A binder at this site has to cover greasy side chains without smothering the polar groups scattered among them. The target is a polyketide cyclase from Pseudomonadota, or possibly one domain of it, and the site joins a helical surface to strands and loops rich in methionine and proline. The binder is a nanobody of 113 residues. Every structure and every conclusion about binding here comes from computational prediction, with nothing measured.

Target sequence: MGNMNLKIQRDFDFPIARVWDVLGDFGNIGWGAPGIQVDQIGTGPGMTRRLHMPGMEPIDEVLEAIDHSARRFSYTIPRGMPMPITNYRAEVELESLGDDRCRVHWGAVGDATGDFTGEQAAEILNGAYAQMLDALNAHLSQG

Starting nanobody: QVQLQESGGGLVQAGGSLRLSCAASGNTNSTYSTGWYRQAPGKEREFVAAIYYGDITYYADSVKGRFTISRDNAKNTVYLQMNSLKPEDTAVYYCASLIFMYWGQGTQVTVSS

A model of the two together, with the target as the first chain:
Amino acid sequence: MGNMNLKIQRDFDFPIARVWDVLGDFGNIGWGAPGIQVDQIGTGPGMTRRLHMPGMEPIDEVLEAIDHSARRFSYTIPRGMPMPITNYRAEVELESLGDDRCRVHWGAVGDATGDFTGEQAAEILNGAYAQMLDALNAHLSQG
Amino acid sequence: QVQLQESGGGLVQAGGSLRLSCAASGNTNSTYSTGWYRQAPGKEREFVAAIYYGDITYYADSVKGRFTISRDNAKNTVYLQMNSLKPEDTAVYYCASLIFMYWGQGTQVTVSS
Repeated sequence: MGNMNLKIQRDFDFPIARVWDVLGDFGNIGWGAPGIQVDQIGTGPGMTRRLHMPGMEPIDEVLEAIDHSARRFSYTIPRGMPMPITNYRAEVELESLGDDRCRVHWGAVGDATGDFTGEQAAEILNGAYAQMLDALNAHLSQG
Repeated sequence: QVQLQESGGGLVQAGGSLRLSCAASGNTNSTYSTGWYRQAPGKEREFVAAIYYGDITYYADSVKGRFTISRDNAKNTVYLQMNSLKPEDTAVYYCASLIFMYWGQGTQVTVSS
């Protein structure tokens, strides 16, 4: 089966509002992709953050929906997906764990491409999510 | 910042072997998803091989069976073992952090007939 499904969570020792200030600003991905030229096309749902790599097709990440009160957003990657996944749709939601802690929930669905199984694609994505959440923690720790 | 440093390029005769290294430095686990790309004069960069989280690997058809990508997490280094080299493998080889989209500076591989 080629279906890919992943859901992970990670706890952060930061107030939920601080984490949301970073994650909920969809057009600003510098914390997770430092040194990458990023174009913001539009604002709010439907907006694109376009990530440029030298000599390669850009990656378009499109905001599907955002709810600042629920601290939840969803997005797709219709072009340039760097992993063996098509029809990618992801959702990020924050959960308060008290005044100084929160939990990030990050889930996605899609279809594995090439010779990869859905399980292999999910494992690849799990690694990418772990790497991005490490970068988020490092960014928040700088102040 | 993550920095990537390629090494191991050089001049080799057709049929020979080389092993390229991509050492990552900085404060992140930059070897989770690492790729090798190459660029010959006058051509666009092309994908060669990738190693993803969980040691899942993927190769371009032109190098399958001849090249092997691997990593040593203790050394934060990804390797590209290139066997049965052909003149058409001549290029500057770049490693890249696929998630952070960083490139190394490149290392020249020249395969003579």

Numbering runs sequentially along each chain, without an antibody scheme. All mutations are in the binder, and each mutant is built on and compared with the current lead, initially the starting nanobody.

The first mutant is I56V, in CDR2, where isoleucine rests against target F116, Q120, E123 and I124. Under I56V, the predicted interface becomes far weaker. The model cannot place the binder with confidence, so there are no new contacts to read. Valine is only one carbon smaller, which suggests that this position depends on reach. The mutation is dropped.

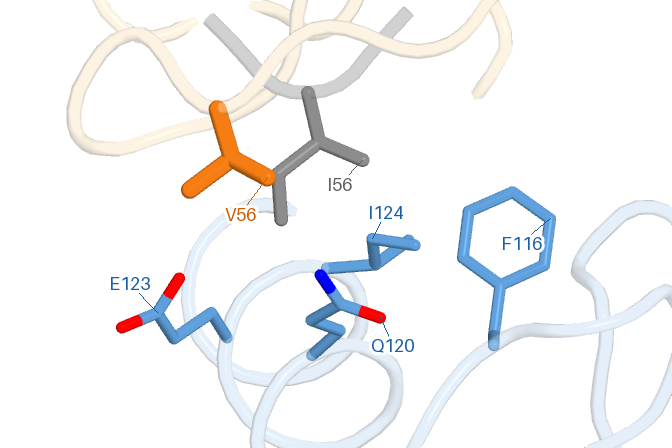
I56V beside target F116, Q120, E123 and I124, with the old side chain in gray, the new one in orange and target residues in blue. Each close-up shows one of several predicted models, with close polar atoms joined by dashes; the discussion ignores those that don't recur across predictions.

The next mutant pairs S33N with I99T. S33, in CDR1, only grazes target Q131, while I99, in CDR3, lies against target A128, Q131 and M132. Due to these mutations, the modelled interaction is greatly reinforced. N33 hydrogen-bonds to the backbone of target I124, and T99 keeps isoleucine's neighbors while adding a hydrogen bond to Q131. Binder N29 gains a backbone hydrogen bond to that glutamine and Y32 settles against target G127 and A130, although M101 loses target I36 and W103 stops packing against target P54. The new hydrogen bonds probably fix the binder on the helical surface, but the credit cannot be divided between the mutations. Both enter the current lead.

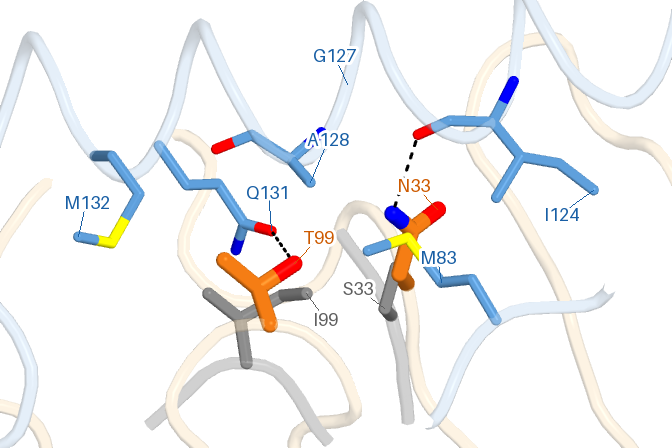
S33N and I99T among target M83, I124, G127, A128, Q131 and M132.

Y58E replaces a CDR2 tyrosine that leans on target F116. With this change, predicted binding improves. Glutamate still touches F116. Binder Y52 trades target F116 for P84, and framework R45 forms a backbone-to-backbone hydrogen bond with target G55, while W103 loses its bond to the backbone of target P54. The contact at position 58 does not itself explain the gain, which may come from this wider resettling. Y58E is carried forward.

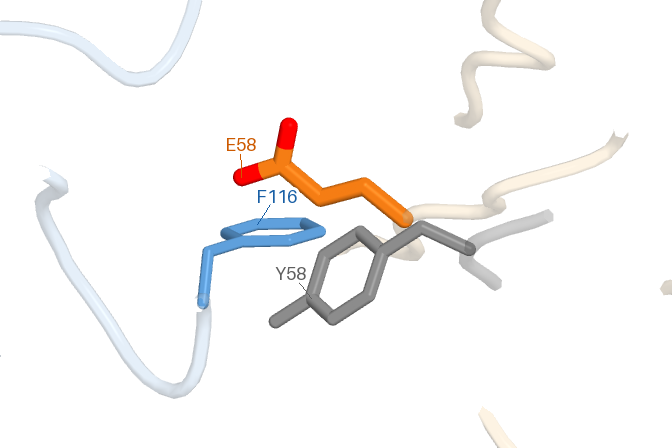
Y58E next to target F116.

I56L changes the branching of the side chain that meets target F116, Q120, E123 and I124. The mutant's affinity is estimated to be close to that of the current lead. Leucine loses E123 but holds the rest, and binder Y52 regains target F116. Leucine apparently supplies the reach that valine lacks. The current lead keeps isoleucine.

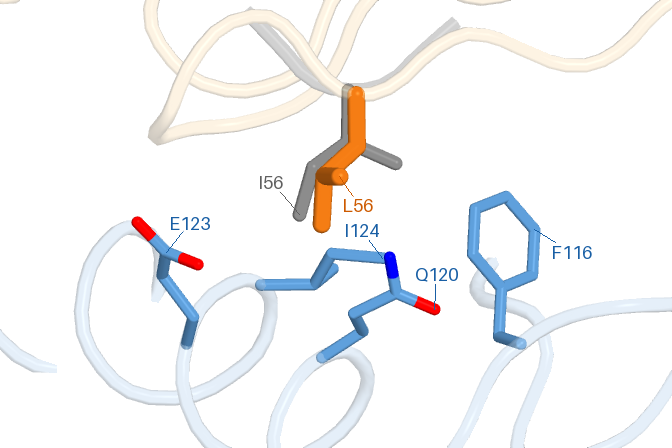
I56L with target F116, Q120, E123 and I124.

N33F now accompanies I56L. N33 bonds to the backbone of target I124, and I56 has the same neighbors as before. This pair in the binder is expected to lower affinity sharply. F33 meets target M83 but cannot make the hydrogen bond, L56 again loses E123, and binder F100 slips off target M132. Since I56L alone is neutral, N33F is the likely cause, through the lost bond, the added bulk or both. Neither is kept.

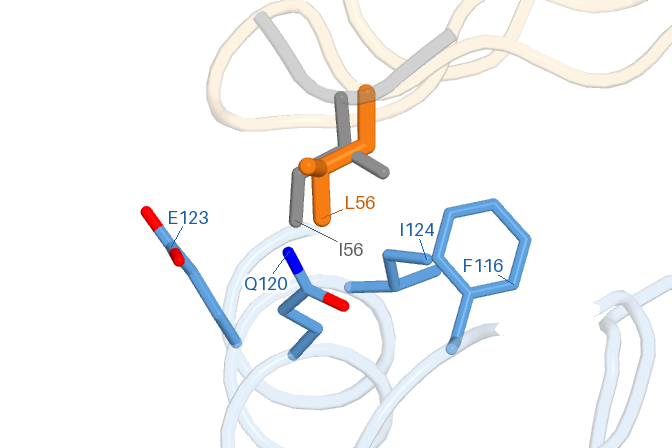
I56L against target F116, Q120, E123 and I124.

G54K and M101L come together. G54, in CDR2, hardly reaches target E123, and M101, in CDR3, sits against target M53 and I59. On this prediction, the pair would make binding stronger. L101 adds target I36 and L51 to methionine's contacts, plausibly fitting this hydrophobic cluster more fully. K54 lies along target E123, which binder I56 gives up; the charges are complementary, although no salt bridge appears. Binder W103 recovers its bond to the backbone of target P54. Either mutation could be responsible, and both join the current lead.

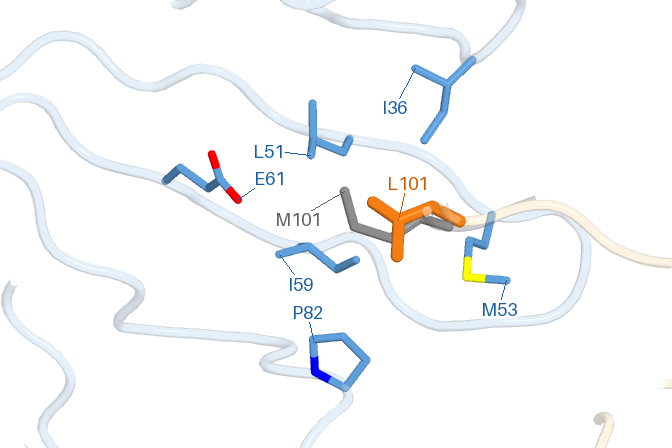
M101L among target I36, L51, M53, I59, E61 and P82.

The following mutant combines N29S with I56L. N29, in CDR1, hydrogen-bonds to target D134 and, through its backbone, to Q131, while I56 now touches target F116, Q120 and I124. Under these mutations, the predicted interface is neither stronger nor weaker. Serine preserves both bonds, so a small hydroxyl seems to serve as well as the amide. L56 lets go of target F116 as binder Y52 picks it up. The current lead stands.

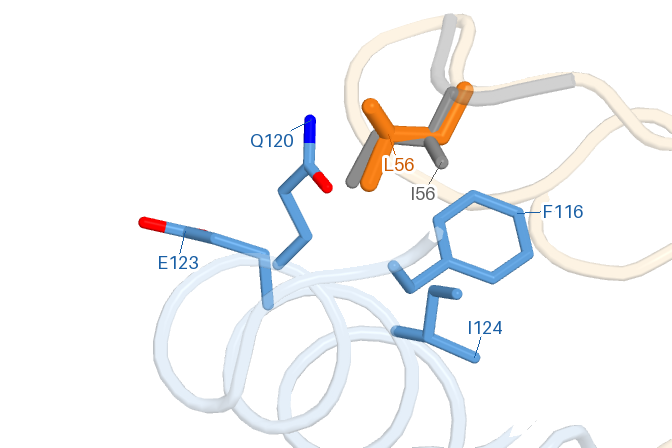
I56L near target F116, Q120, E123 and I124.

L98F and L101F place two aromatic rings in CDR3. L98 just brushes target P82 and M83, and L101 nestles among target I36, L51, M53 and I59. Due to the pair, the computed interaction is undermined. F98 only skims P82, and F101 keeps leucine's partners. The contacts offer little explanation; crowding by either rigid ring is possible. Both mutations are discarded.

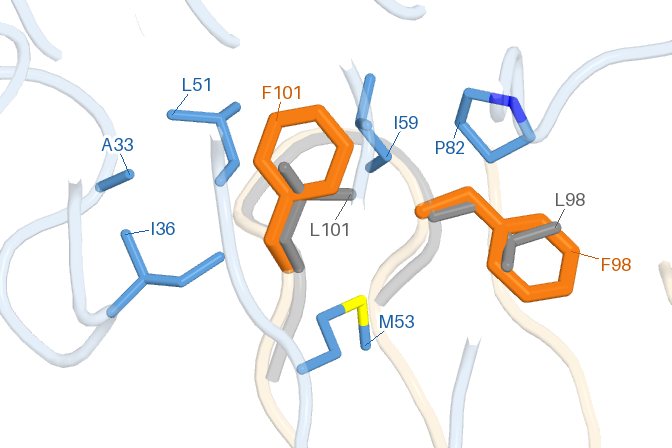
L98F and L101F with target A33, I36, L51, M53, I59 and P82.

T28I is paired with N29S in CDR1. T28 has no lasting contact with the target, while N29 bonds to target Q131 and D134. As for this pair, predicted binding is unaffected. I28 also stays clear of the target and S29 again keeps the bonds, so the interface probably sees little difference. Neither is adopted.

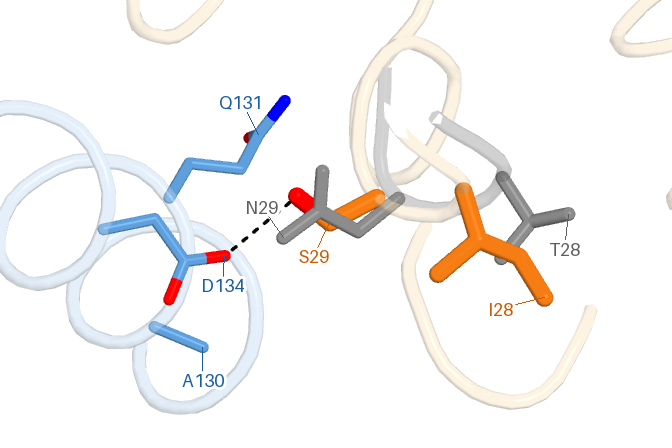
T28I and N29S near target A130, Q131 and D134.

The next mutations are T34V and F100L. T34, in CDR1, makes no consistent target contact, and F100, in CDR3, covers target Q131, M132 and A135. The mutant's estimated affinity is about that of the current lead. V34 remains out of contact and L100 retains only Q131, suggesting that the ring's extra coverage contributes little. The current lead is unchanged.

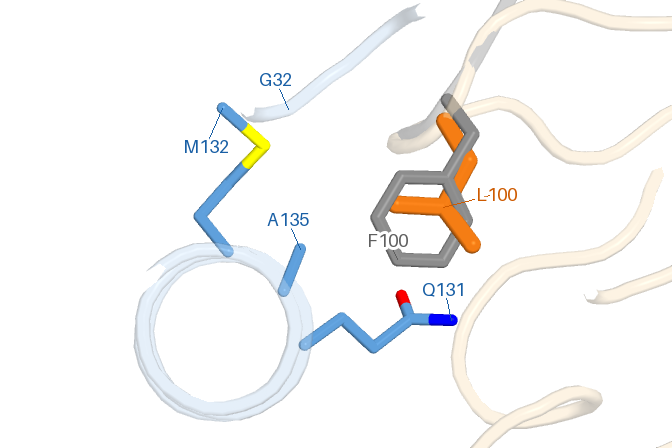
F100L beside target G32, Q131, M132 and A135.

T57I alters a CDR2 residue at the fringe of target F116. This mutation is expected to leave affinity intact. Isoleucine comes no closer to a real contact, though binder R45 now rests on target G55. Added hydrophobicity presumably gains nothing with so little to bury it against, and threonine stays.

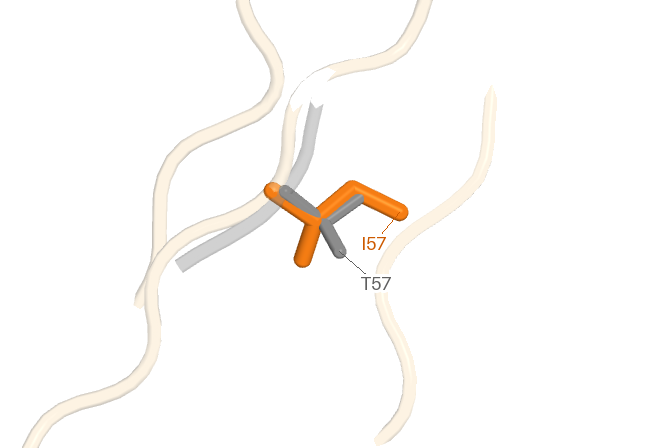
T57I, with no target residue close enough to be drawn.

N29R and Y102D introduce charges. N29 has its bonds to target Q131 and D134, and Y102, in CDR3, makes only glancing contact with target M53. On this prediction, they would make binding no different. R29 keeps the backbone bond and forms a salt bridge with D134, but also approaches the like charge of target R10. D102 has no stable contact, and binder W103 loses its bond to target P54. The gains and losses may cancel. Neither mutation is retained.

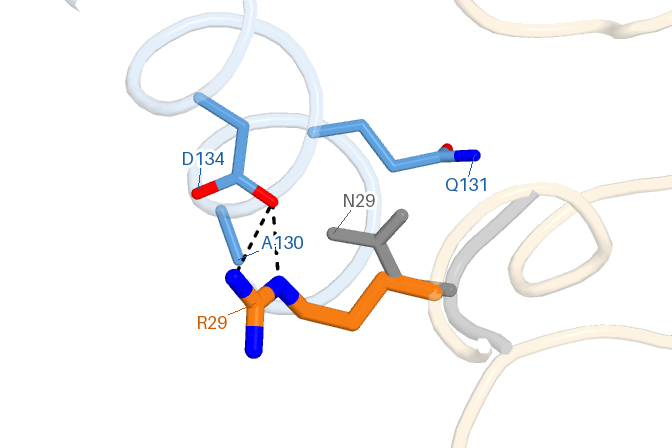
N29R with target A130, Q131 and D134.

Y52Q and I56V both fall in CDR2. Y52 lies against target P84 and I124, and I56 against target F116, Q120 and I124. Under this pair, the modelled interface becomes much weaker. The binder adopts a different pose, with Q52 faintly touching target M56 and V56 making no persistent contact. Losing hydrophobic cover around I124 is a plausible cause, but I56V is damaging alone in the starting nanobody, so the share of Y52Q is unknown. Both are dropped.

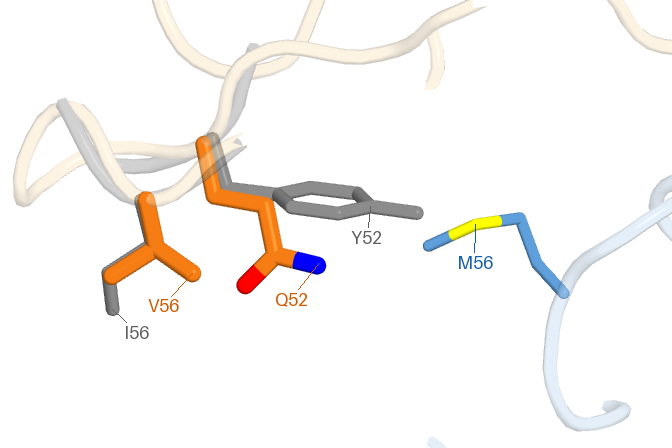
Y52Q and I56V near target M56, with the old binder laid onto the new pose.

T57M comes with T99L. T57 is at the edge of target F116, while T99 contacts target A128, Q131 and M132 and hydrogen-bonds to the glutamine. Due to these mutations, the predicted interaction is weakened. M57 stays peripheral, and L99 keeps A128 and M132 but loses Q131 entirely. Binder F100 leaves target M132 and W103 loses its bond to target P54, despite some new packing elsewhere. Given the tolerance of position 57 for isoleucine, the missing hydroxyl at 99 is the likelier cause. The current lead keeps both threonines.

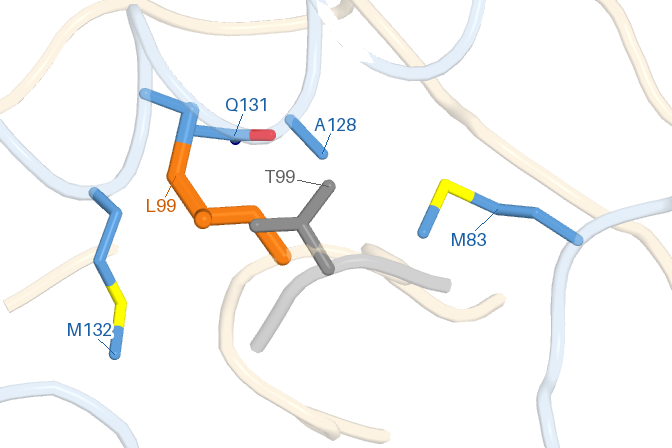
T99L among target M83, A128, Q131 and M132.

F100L alone replaces the ring lying over target Q131, M132 and A135. Here, computed binding is essentially unaffected. Leucine again holds only Q131, and binder R45 picks up target G55. This supports the inference that position 100 need not be aromatic, but the current lead retains phenylalanine.

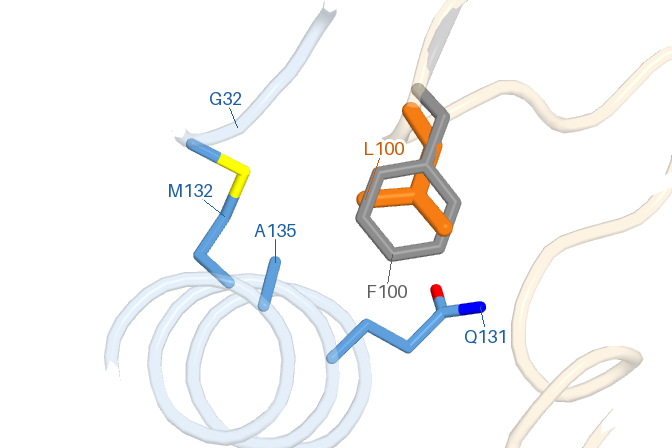
F100L with target G32, Q131, M132 and A135.

Y53T is combined with E58Y. Y53, in CDR2, lies over target E123 and G127, and E58 touches target F116. The mutant's affinity is estimated to be lower than that of the current lead. Both new residues keep those partners, and binder Y52 returns to F116, so the contacts do not account for the decline. Undoing the favorable Y58E may be enough, leaving the effect of Y53T unresolved. Neither is carried forward.

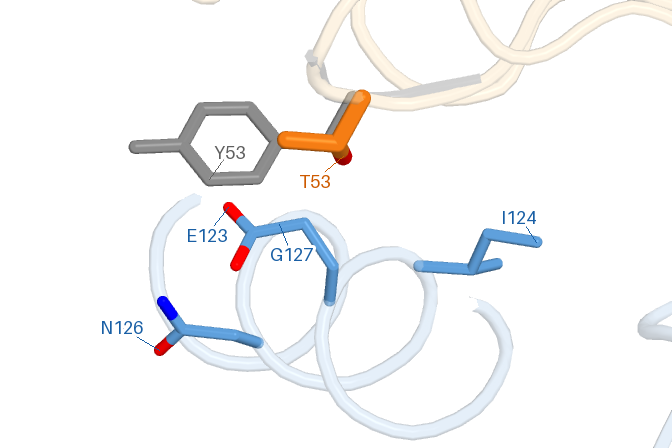
Y53T beside target E123, I124, N126 and G127.

Y52N is paired with L101F. Y52 meets target P84 and I124, and L101 occupies the cluster of target I36, L51, M53 and I59. These mutations are expected to lower affinity greatly. The pose changes, N52 makes no lasting contact, and F101 exchanges target I59 for A33. The earlier mutant containing L101F suffers less and holds its pose, which points to the tyrosine as an anchor without isolating it. Both are set aside.

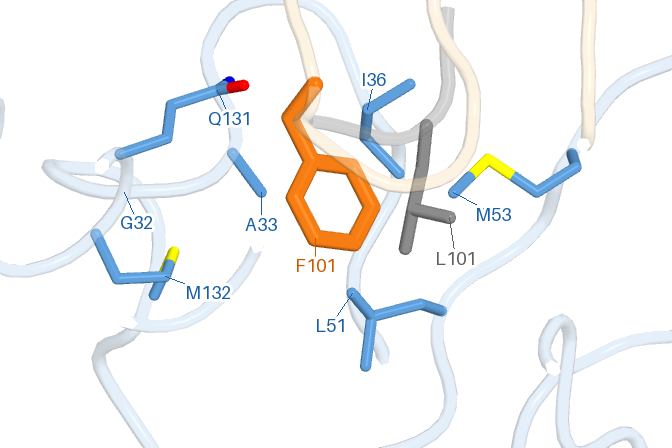
L101F among target G32, A33, I36, L51, M53, Q131 and M132.

S30E and T57F change two marginal residues: S30, in CDR1, brushes target Q131, and T57 brushes target F116. On this prediction, the pair would leave binding about the same. E30 hydrogen-bonds to Q131 through its backbone, which needs no particular side chain, and even a ring at 57 scarcely reaches F116. Neither side chain seems to add much, and neither is kept.

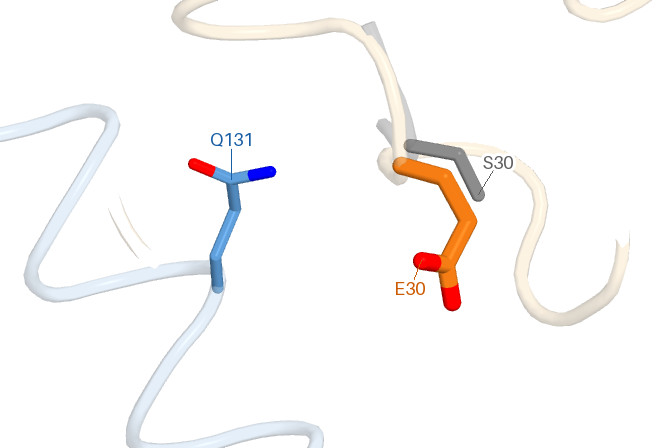
S30E next to target Q131.

The best design overall carries S33N, G54K, Y58E, I99T and M101L. Its interface is modelled with confidence, and its predicted binding is far better than that of the starting nanobody.

Final nanobody: QVQLQESGGGLVQAGGSLRLSCAASGNTNSTYNTGWYRQAPGKEREFVAAIYYKDITEYADSVKGRFTISRDNAKNTVYLQMNSLKPEDTAVYYCASLTFLYWGQGTQVTVSS

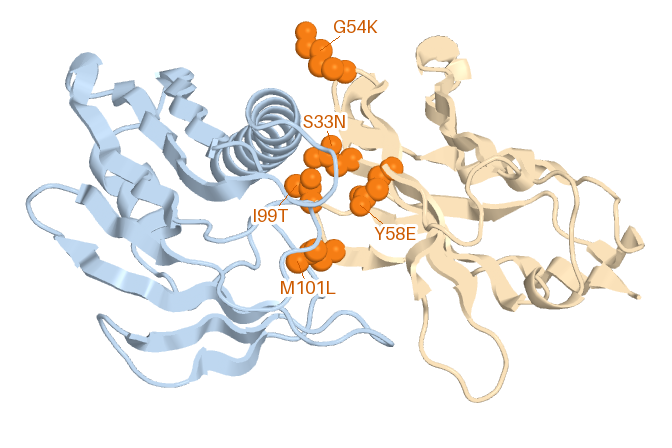
The final complex, with the target in pale blue, the binder in pale orange and the side chains that differ from the start as orange spheres.

Against this target, the predictions favor compact hydrogen-bonding residues on the helical surface, flanked by well-fitted hydrophobic ones. The polar core is binder N33, bonded to the backbone of target I124, and binder T99, bonded to target Q131. On the hydrophobic side, they favor tyrosine at binder 52 against target P84 and I124, isoleucine or leucine at 56 by target Q120 and I124, and leucine at 101 among target I36, L51, M53 and I59. Glutamate is preferred to tyrosine at 58, and lysine at 54 suits target E123, though its benefit is not separated from that of L101. Framework Y37 and W103 cover the target loop around M56, but are untested.

Binder 29 accepts asparagine, serine or arginine facing target D134, and positions 28, 30, 34, 57, 100 and 102 appear tolerant of the changes tried. The clearest things to avoid are valine at 56 and phenylalanine at 33. With less certainty, because the mutations come in pairs, the predictions also disfavor a purely hydrophobic residue at 99, a polar amide at 52 and aromatic rings at 98 and 101.